Scientist: The target is the PH domain of sterol 3-beta-glucosyltransferase from Leptosphaeria maculans: DVSKTGYLSKRGRSKHNRYWFILRGDVLAYYTNPAELYFPRNRINLQYAISAEVLEPKRKGDEETSFVVTTDERTYQFKADSVASAREWVKSIQKVIF

The starting antibody Fv, with its heavy chain (HC) and light chain (LC) each numbered sequentially, is: VH: QVQLVQSGAEVKKPGASVKVSCKASGYDFEFHKTSWVRQAPGQGIEWMGWIFANRNIINYAQKVQGRVTMTTDRSTSTAYMDLRSLRSDDTAVYYCARSPVDDVPVLNPGYETAVWGQGTTVTVSS VL: DVVMTQSPLSLPVTLGQPASISCRSSQSLVDGDDETNLNWFQQRPGQSPRRLIYKVSNRSSGVPDRFSGSGSGTDFTLKISRVEAEDVGFYYCMQKTHEPYTFGGGTKVEIK

In silico complex, binder last:
């Protein structure tokens, strides 16, 4: 049921915040940390997701560690710990969308 | 050019049905919720529901549940709202709308634009 | 359902004067990401509504900077710094934190 877990930094209003993410079926839930899984900080319902894509880095030479998930109501921007992790997250989420 | 074009005005008797069409152009219709709202004369806007064609997910407002059916035809990018058992208090201008997607990065220009149909006046009278 | 209460219902203004419209919700509009999903719409006479402001204070594309939004939690304000003739019409707040999405009753802005 759970297809992927791990830390990602999610863009908030003014900064990125680091959360533990769990991809289970159509839902991407996130938590303050993996020791406190009783109530998620929030959930992203991927039933309404349109796309997931790695973002081009803003500065030349920076690594492609950021990706975006677009739903019918908003976009979500994330930063992974590595290029490989970003690509794996995008792939996993794309499998849910398609 | 992103737009929604609705069918023309209707005059109906109580107890009849009305089906309003909403044809989308200029965007990937199936990947956006299409919302239906109405505005009775001299009154505010009331949300009726939405349909997400890609997954055929539908959500109806409680007030109209049981009397409304929302459908789509993906091949013509057209949404339909069928309201049955009409009453005089269903007299309103009916709008379809595509809600904008918030916080859109450069990758998806145009998703941030709200799009409303021109409205369809439905009059229910004896 | 979340009740959205606007005031005033009618707002006559003189051209060039500021205008302020209040909207209050029956529940907090803050979601789990600390985003506040409060929008403002303008409906000019004979036209479909259009969105002016989303998430309390963000202007939609093409909206003049004389429009600004503020507020938090349950209390919100739309301001027009200098009313122009084209600003005549109805203004609605709308929340999309809680389904069903709900609108305020509207505020009519007119030139006196």
């Amino acid at each position: 049921d759970v297809s992927k877990t791990g830390y990602l930094s999610k863009r908030g209003r003014s900064k990125h915040n680091r959360y533990w993410f769990i991809l289970r079926g159509d839902v991407l839930a996130y938590y303050t940390n993996p020791a406190e899984l009783y109530f998620p900080r929030n959930r992203i319902n991927l039933q309404y997701a349109i796309s997931a894509e790695v973002l081009e880095p803003k500065r030349k030479g920076d690594e492609e560690t950021s990706f975006v998930v677009t739903t019918d109501e908003r976009t979500y921007q994330f930063k992974a710990d590595s290029v490989a992790s970003a690509r794996e997250w995008v792939k996993s989420i794309q499998k849910v969308i398609f | 050019q992103v737009q929604l074009v609705q069918s023309g005005a209707e005059v109906k008797k109580p107890g009849a049905s009305v089906k309003v069409s909403c044809k989308a152009s200029g965007y990937d219709f199936e990947f956006h919720k299409t919302s239906w709202v109405r505005q009775a004369p001299g009154q505010g806007i009331e949300w009726m529901g939405w349909i997400f064609a890609n997954r055929n997910i539908i959500n109806y407002a409680q007030k109209v549940q049981g009397r409304v059916t929302m459908t789509t035809d993906r091949s013509t990018s057209t949404a339909y709202m069928d309201l049955r058992s009409l009453r005089s208090d269903d007299t309103a201008v009916y709008y379809c709308a595509r809600s904008p997607v918030d916080d859109v990065p450069v990758l998806n220009p145009g998703y941030e634009t709200a799009v409303w149909g021109q409205g369809t006046t439905v009059t229910v009278s004896s | 359902d979340v009740v959205m209460t606007q005031s005033p219902l009618s707002l006559p203004v003189t051209l060039g004067q500021p205008a302020s419209i209040s909207c209050r919700s029956s529940q907090s509009l803050v979601d789990g990401d600390d985003e506040t999903n409060l929008n403002w719409f303008q409906q000019r006479p004979g036209q479909s509504p259009r969105r002016l402001i989303y998430k309390v204070s963000n202007r939609s594309s093409g909206v003049p900077d004389r429009f600004s939004g503020s507020g938090s939690g349950t209390d919100f304000t739309l301001k027009i710094s200098r009313v122009e003739a084209e600003d005549v019409g109805f203004y609605y707040c709308m929340q999309k934190t809680h389904e069903p999405y709900t609108f305020g009753g509207g505020t009519k802005v007119e030139i006196k």

Colleague: Every structure and every effect on binding here is a computed prediction rather than a measurement.

Scientist: Does the HC F31Y/I57V variant retain less affinity for the target than the starting sequence?

Colleague: Yes, it is predicted to retain less. It adds a hydroxyl in CDR-H1 and trims a methyl group in CDR-H2. Neither antibody has a reliable binding pose, so contacts can't explain the drop. The start remains the parent sequence.

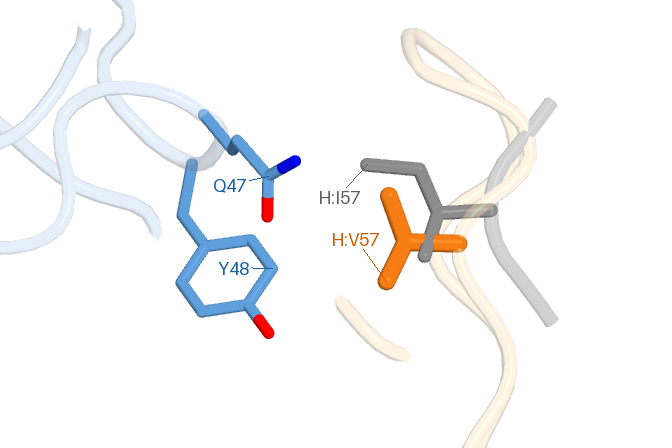
HC I57V near target Q47 and Y48, with the old side chain gray, the new one orange and target residues blue. In every panel, a dashed line is a polar contact in that particular model; the text goes by what most predictions agree on, which may be fewer bonds.

Scientist: Does LC D33M outperform the parent sequence at binding?

Colleague: No, it is predicted to underperform. A CDR-L1 carboxylate becomes a flexible, hydrophobic side chain. The lost charge may matter, but without a trustworthy pose that is a guess.

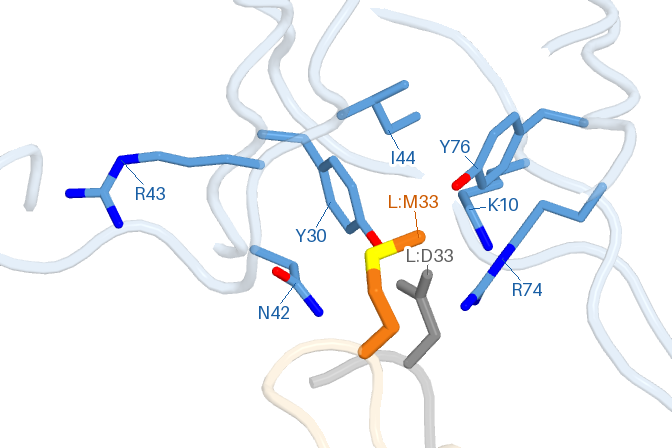
LC D33M among target residues including K10, Y30, R74 and Y76.

Scientist: Hypothetically, would HC I57L/LC D34N make binding worse or better?

Colleague: Worse, by the prediction. Leucine moves a branch point in CDR-H2, and asparagine neutralizes a CDR-L1 acid. The docking is uncertain, and their effects can't be separated.

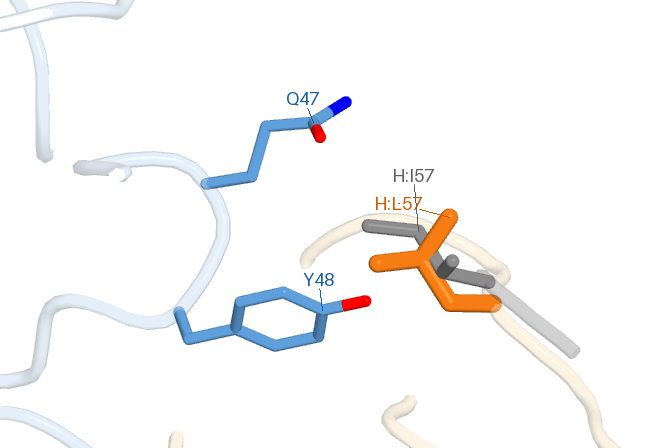
HC I57L beside target Q47 and Y48.

Scientist: Before I order LC K96L, does it hurt binding?

Colleague: Yes, predicted binding suffers. CDR-L3 trades a positive charge for a hydrophobic group, with no dependable structure to show why that costs anything.

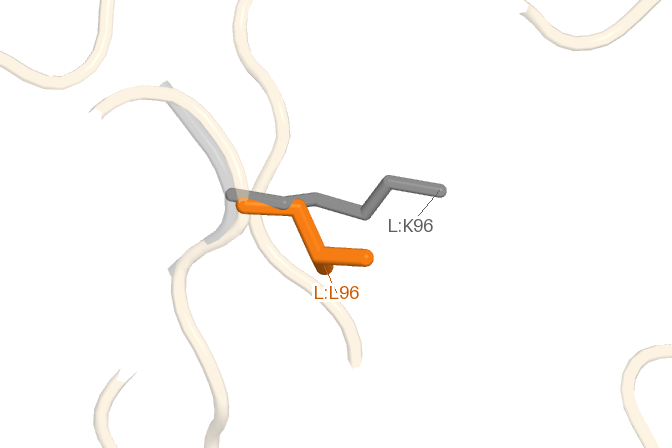
LC K96L, with the old binder laid onto the new pose and no target residue close enough to draw.

Scientist: Does HC D102Y/LC D34W retain less affinity than the parent sequence?

Colleague: Yes, its expected affinity is lower. Acids in CDR-H3 and CDR-L1 become large aromatics. Such rings offer more surface to bury, yet the antibody still finds no clear place on the target.

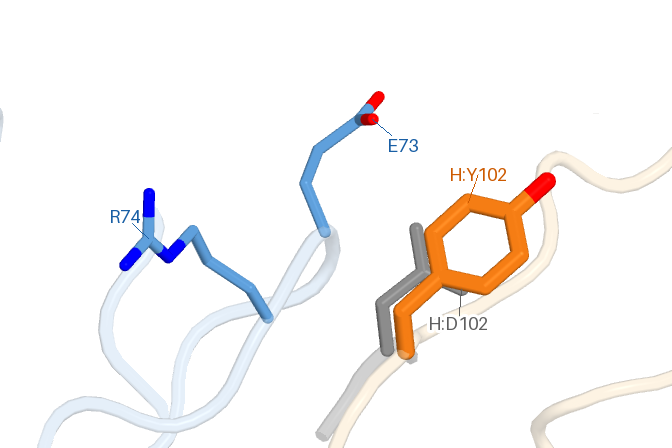
HC D102Y near target E73 and R74.

Scientist: Does HC R55N/LC D34Y outperform the parent sequence?

Colleague: No, it underperforms in the prediction. CDR-H2 loses a long, positive side chain while CDR-L1 exchanges an acid for a ring. The pose stays unresolved, and neither mutation can be blamed alone.

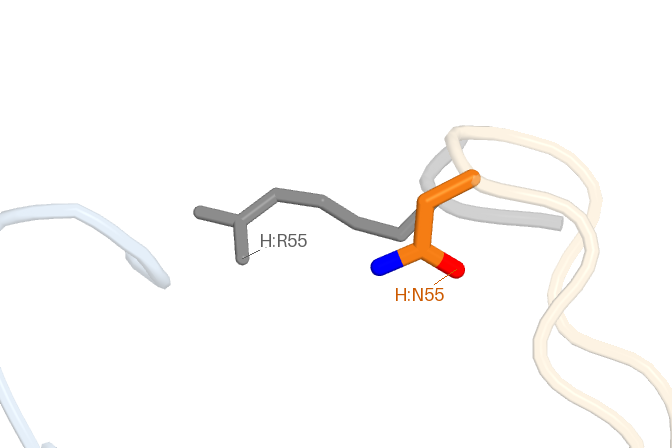
HC R55N, with the old binder laid onto the new pose and no target residue within drawing range.

Scientist: Would LC D34R alone make binding worse or better?

Colleague: Worse, as modelled. This isolates a charge reversal in CDR-L1. Perhaps the loop faces positive charge, though the placement is too uncertain to say. The parent sequence is still the start.

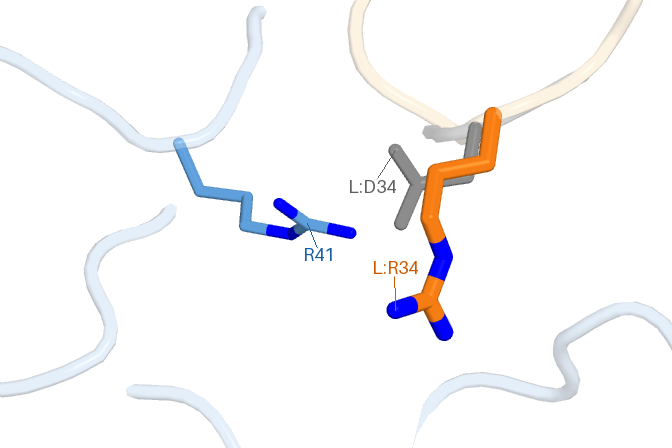
LC D34R beside target R41.

Scientist: Before HC H32F/LC E35Y goes on the order sheet, does it hurt binding?

Colleague: No, it is actually predicted to help, and a credible pose emerges where there was none. In CDR-H1, HC F32 rests against target I50 and D72. In CDR-L1, LC Y35 lies against target G12, R13 and R74 and hydrogen bonds to the G12 backbone. Tyrosine plausibly suits that spot because its ring can lie along arginines while its hydroxyl reaches the main chain. Both mutations enter the parent sequence.

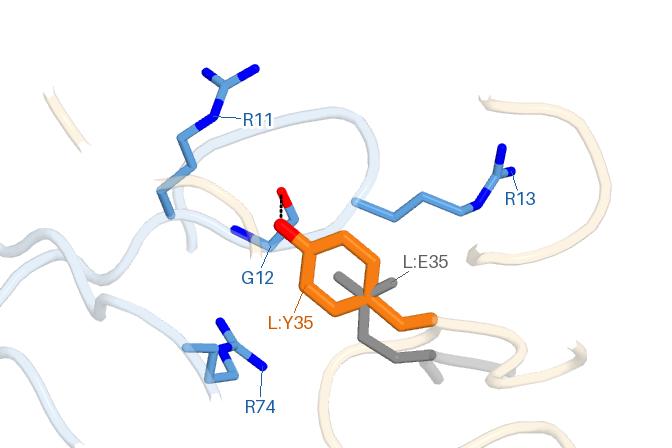
LC E35Y with target R11, G12, R13 and R74.

Scientist: Does HC S99Y/LC D34Y retain less affinity than this new parent sequence?

Colleague: No, predicted affinity is about the same. HC position 99, in CDR-H3, only grazes target D72 with either side chain. LC D34 has a salt bridge to target R41 and a backbone hydrogen bond to R13, whereas the tyrosine leans on R41 and hydrogen bonds to it. That may be an even exchange. Neither mutation is kept.

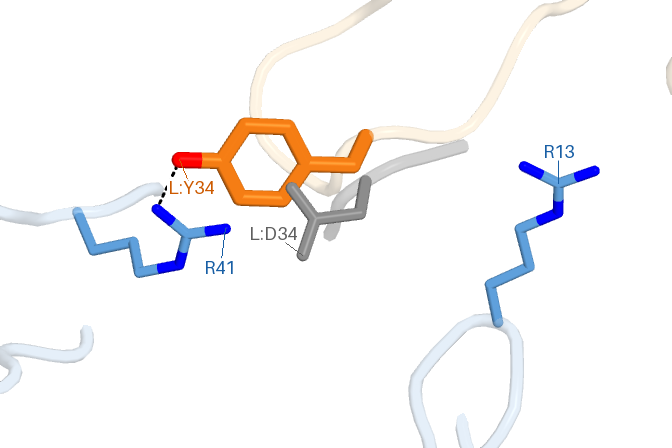
LC D34Y with target R13 and R41.

Scientist: Does LC Y35E/K96E outperform the parent sequence?

Colleague: No, it is predicted to underperform badly. Restoring glutamate at LC 35 removes the ring that meets target G12, R13 and R74, and the pose becomes unreliable again. LC K96 just brushes target E73, so an acid there might be repelled. Either change could contribute, and both are dropped.

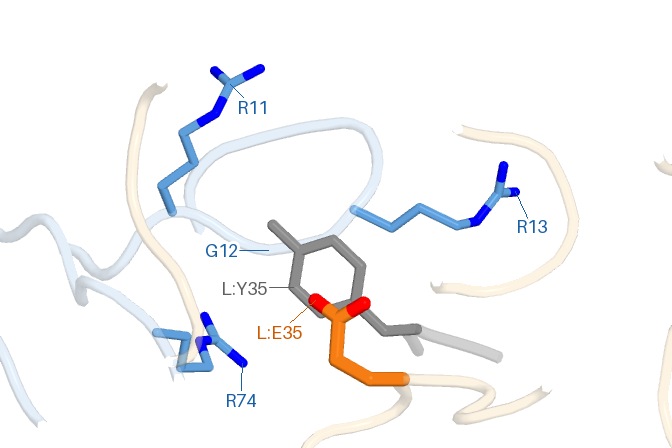
LC Y35E, with the variant laid onto the earlier design's pose, beside target R11, G12, R13 and R74.

Scientist: Hypothetically, would HC P100R/L107K make binding worse or better?

Colleague: Worse, according to the prediction. Both sit in CDR-H3, where P100 lightly touches target D72 and E73 and L107 has no consistent partner. Arginine near two acids sounds attractive, but the variant has no well-defined pose. The mutations may disturb the loop's shape, and the parent sequence stands.

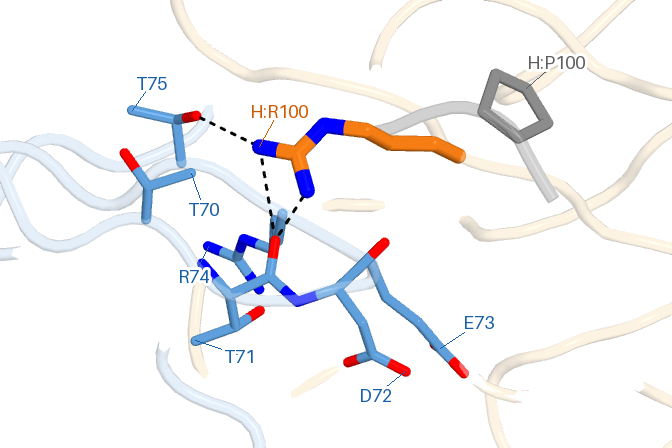
HC P100R along the target stretch from T70 to T75.

Scientist: Before I order HC V101N, does it hurt binding?

Colleague: No, predicted binding improves greatly. This CDR-H3 valine sits against target D72, E73 and R74. Asparagine keeps that packing and adds hydrogen bonds to target T75 and the backbones of T71 and R74. Its amide probably satisfies polar groups that valine can only cover.

Elsewhere, HC K33 gains a salt bridge to target D72, HC S99 a hydrogen bond to target E73, and HC R55 one to the target I97 backbone. In exchange, HC F32 leaves target I50, HC R55 loses its salt bridge to target D26, and HC D102 loses a backbone hydrogen bond with target E73. This variant becomes the parent sequence.

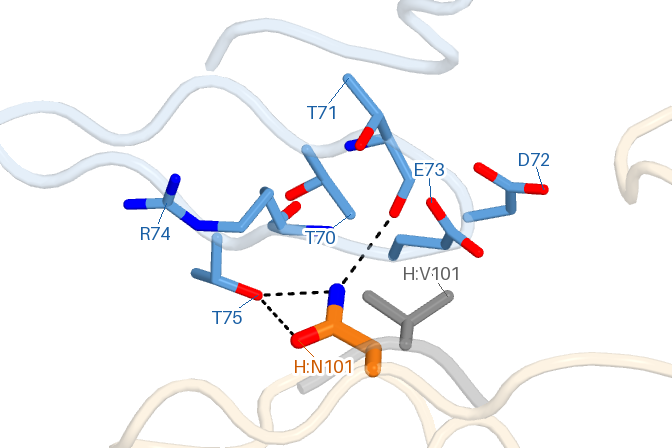
HC V101N with target T70 through T75.

Scientist: Does HC V104D retain less affinity than the parent sequence?

Colleague: Yes, far less in the prediction. The CDR-H3 valine hardly reaches target Q77, while aspartate forms a salt bridge with target R11. HC K33 and LC D33 also gain packing against target D72 and R74, respectively. However, HC S99 loses its hydrogen bond and packing with target E73, and HC N101 stops resting against target D72. The new ion pair may pull the loop out of a better arrangement, so valine stays.

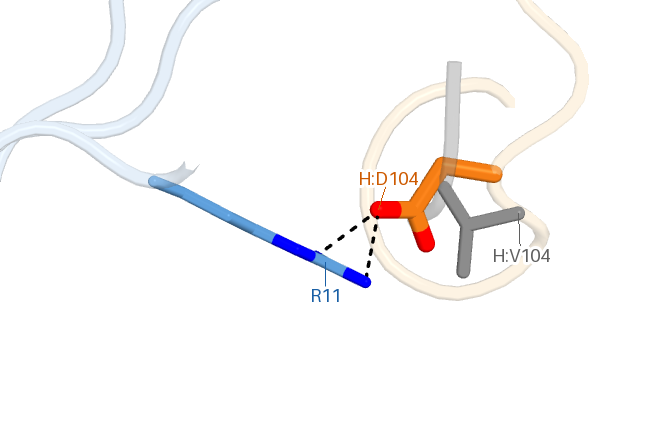
HC V104D beside target R11.

Scientist: Does HC N108Q outperform the parent sequence?

Colleague: No, they are expected to perform alike. The CDR-H3 asparagine skims target T70, and the longer glutamine finds no lasting contact, suggesting a peripheral position. A salt bridge appears between LC D31 and target R74 without evident benefit. The mutation isn't carried forward.

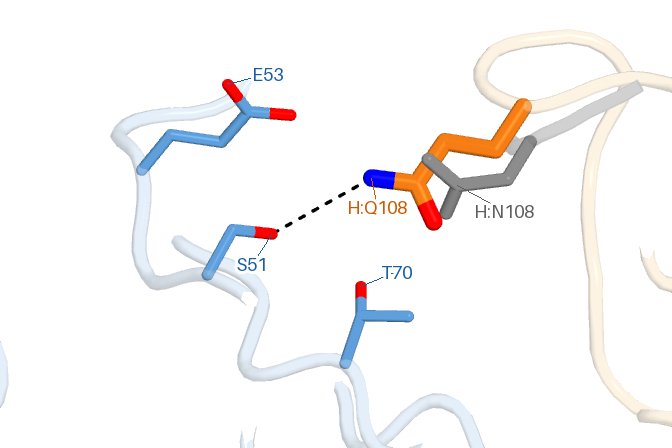
HC N108Q with target S51, E53 and T70.

Scientist: Would HC R55P make binding worse or better?

Colleague: Far worse, as modelled. In CDR-H2, R55 lies along target Q47 and hydrogen bonds to the backbones of Q47 and I97. Proline scarcely meets Q47, the pose shifts, and HC I57 comes away from target Y48. Proline can't donate those bonds and constrains the backbone, either of which could explain the loss. Arginine stays.

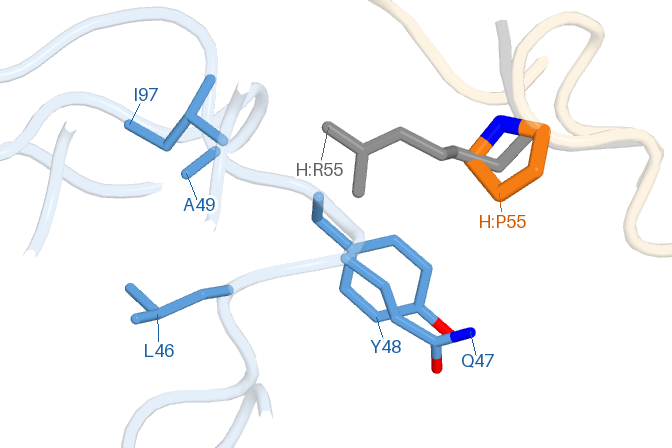
HC R55P near target L46, Q47, Y48, A49 and I97.

Scientist: Before I put HC N54F/P100A on the order sheet, does it hurt binding?

Colleague: No, it is predicted to help. In CDR-H2, N54 has no stable contact, whereas phenylalanine nestles against the hydrophobic target residues I50, I97 and F98. In CDR-H3, alanine only grazes target D72 and E73, as proline does. Covering the hydrophobic patch is a plausible explanation, but alanine could also relax its loop, and no variant separates them. Both are kept.

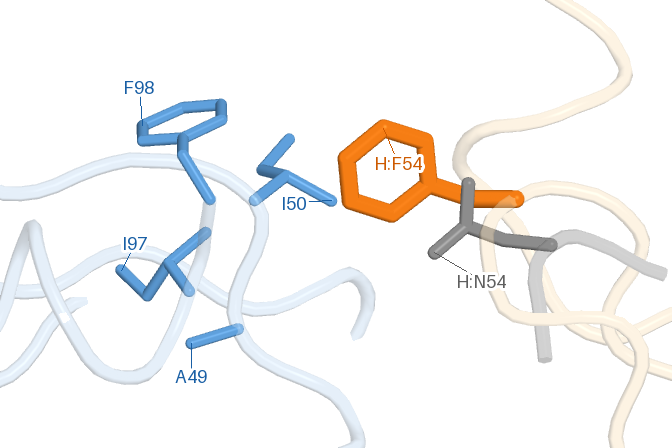
HC N54F with target A49, I50, I97 and F98.

Scientist: Which sequence comes out best overall?

Colleague: The one carrying HC H32F/N54F/P100A/V101N and LC E35Y. It has a confidently modelled interface and is predicted to bind far better than the start: VH: QVQLVQSGAEVKKPGASVKVSCKASGYDFEFFKTSWVRQAPGQGIEWMGWIFAFRNIINYAQKVQGRVTMTTDRSTSTAYMDLRSLRSDDTAVYYCARSANDDVPVLNPGYETAVWGQGTTVTVSS VL: DVVMTQSPLSLPVTLGQPASISCRSSQSLVDGDDYTNLNWFQQRPGQSPRRLIYKVSNRSSGVPDRFSGSGSGTDFTLKISRVEAEDVGFYYCMQKTHEPYTFGGGTKVEIK

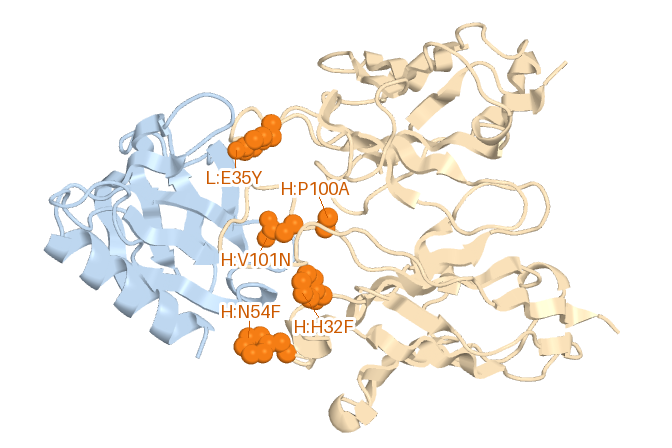
The whole final complex, with the target pale blue, the binder pale orange and side chains that differ from the start as orange spheres.

Scientist: So what does this target want from a binder?

Colleague: The predictions favor polar partners along target T71 to T75. The clearest evidence is for a small amide at HC 101 that reaches the target backbone. Around it, HC K33 and LC K96 pair with target D72 and E73, respectively, HC S99 and LC Y101 hydrogen bond to target E73, and HC D103 pairs with target R74.

They favor aromatics over the hydrophobic surface, with HC F54 on target I50, I97 and F98, HC F31 and Y111 on target I50, and HC W50 and F52 on target Y48. Beside that patch, HC 55 seems to suit a long hydrogen bond donor such as arginine.

On the basic surface, they favor acids alongside a tyrosine. LC D33 pairs with target K10 and R74, LC D34 pairs with target R41, and LC Y35 covers target G12, R13 and R74. The gains involving LC Y35 and HC F54 are shared with HC F32 and A100, respectively, so their individual worth is uncertain.

They argue against proline at HC 55, aspartate at HC 104 and, at least in the starting sequence, methionine at LC 33, arginine at LC 34 and leucine at LC 96. They also caution against adding a charge just because an opposite one is near, since a new salt bridge can come at the expense of the CDR-H3 contacts with target D72 and E73.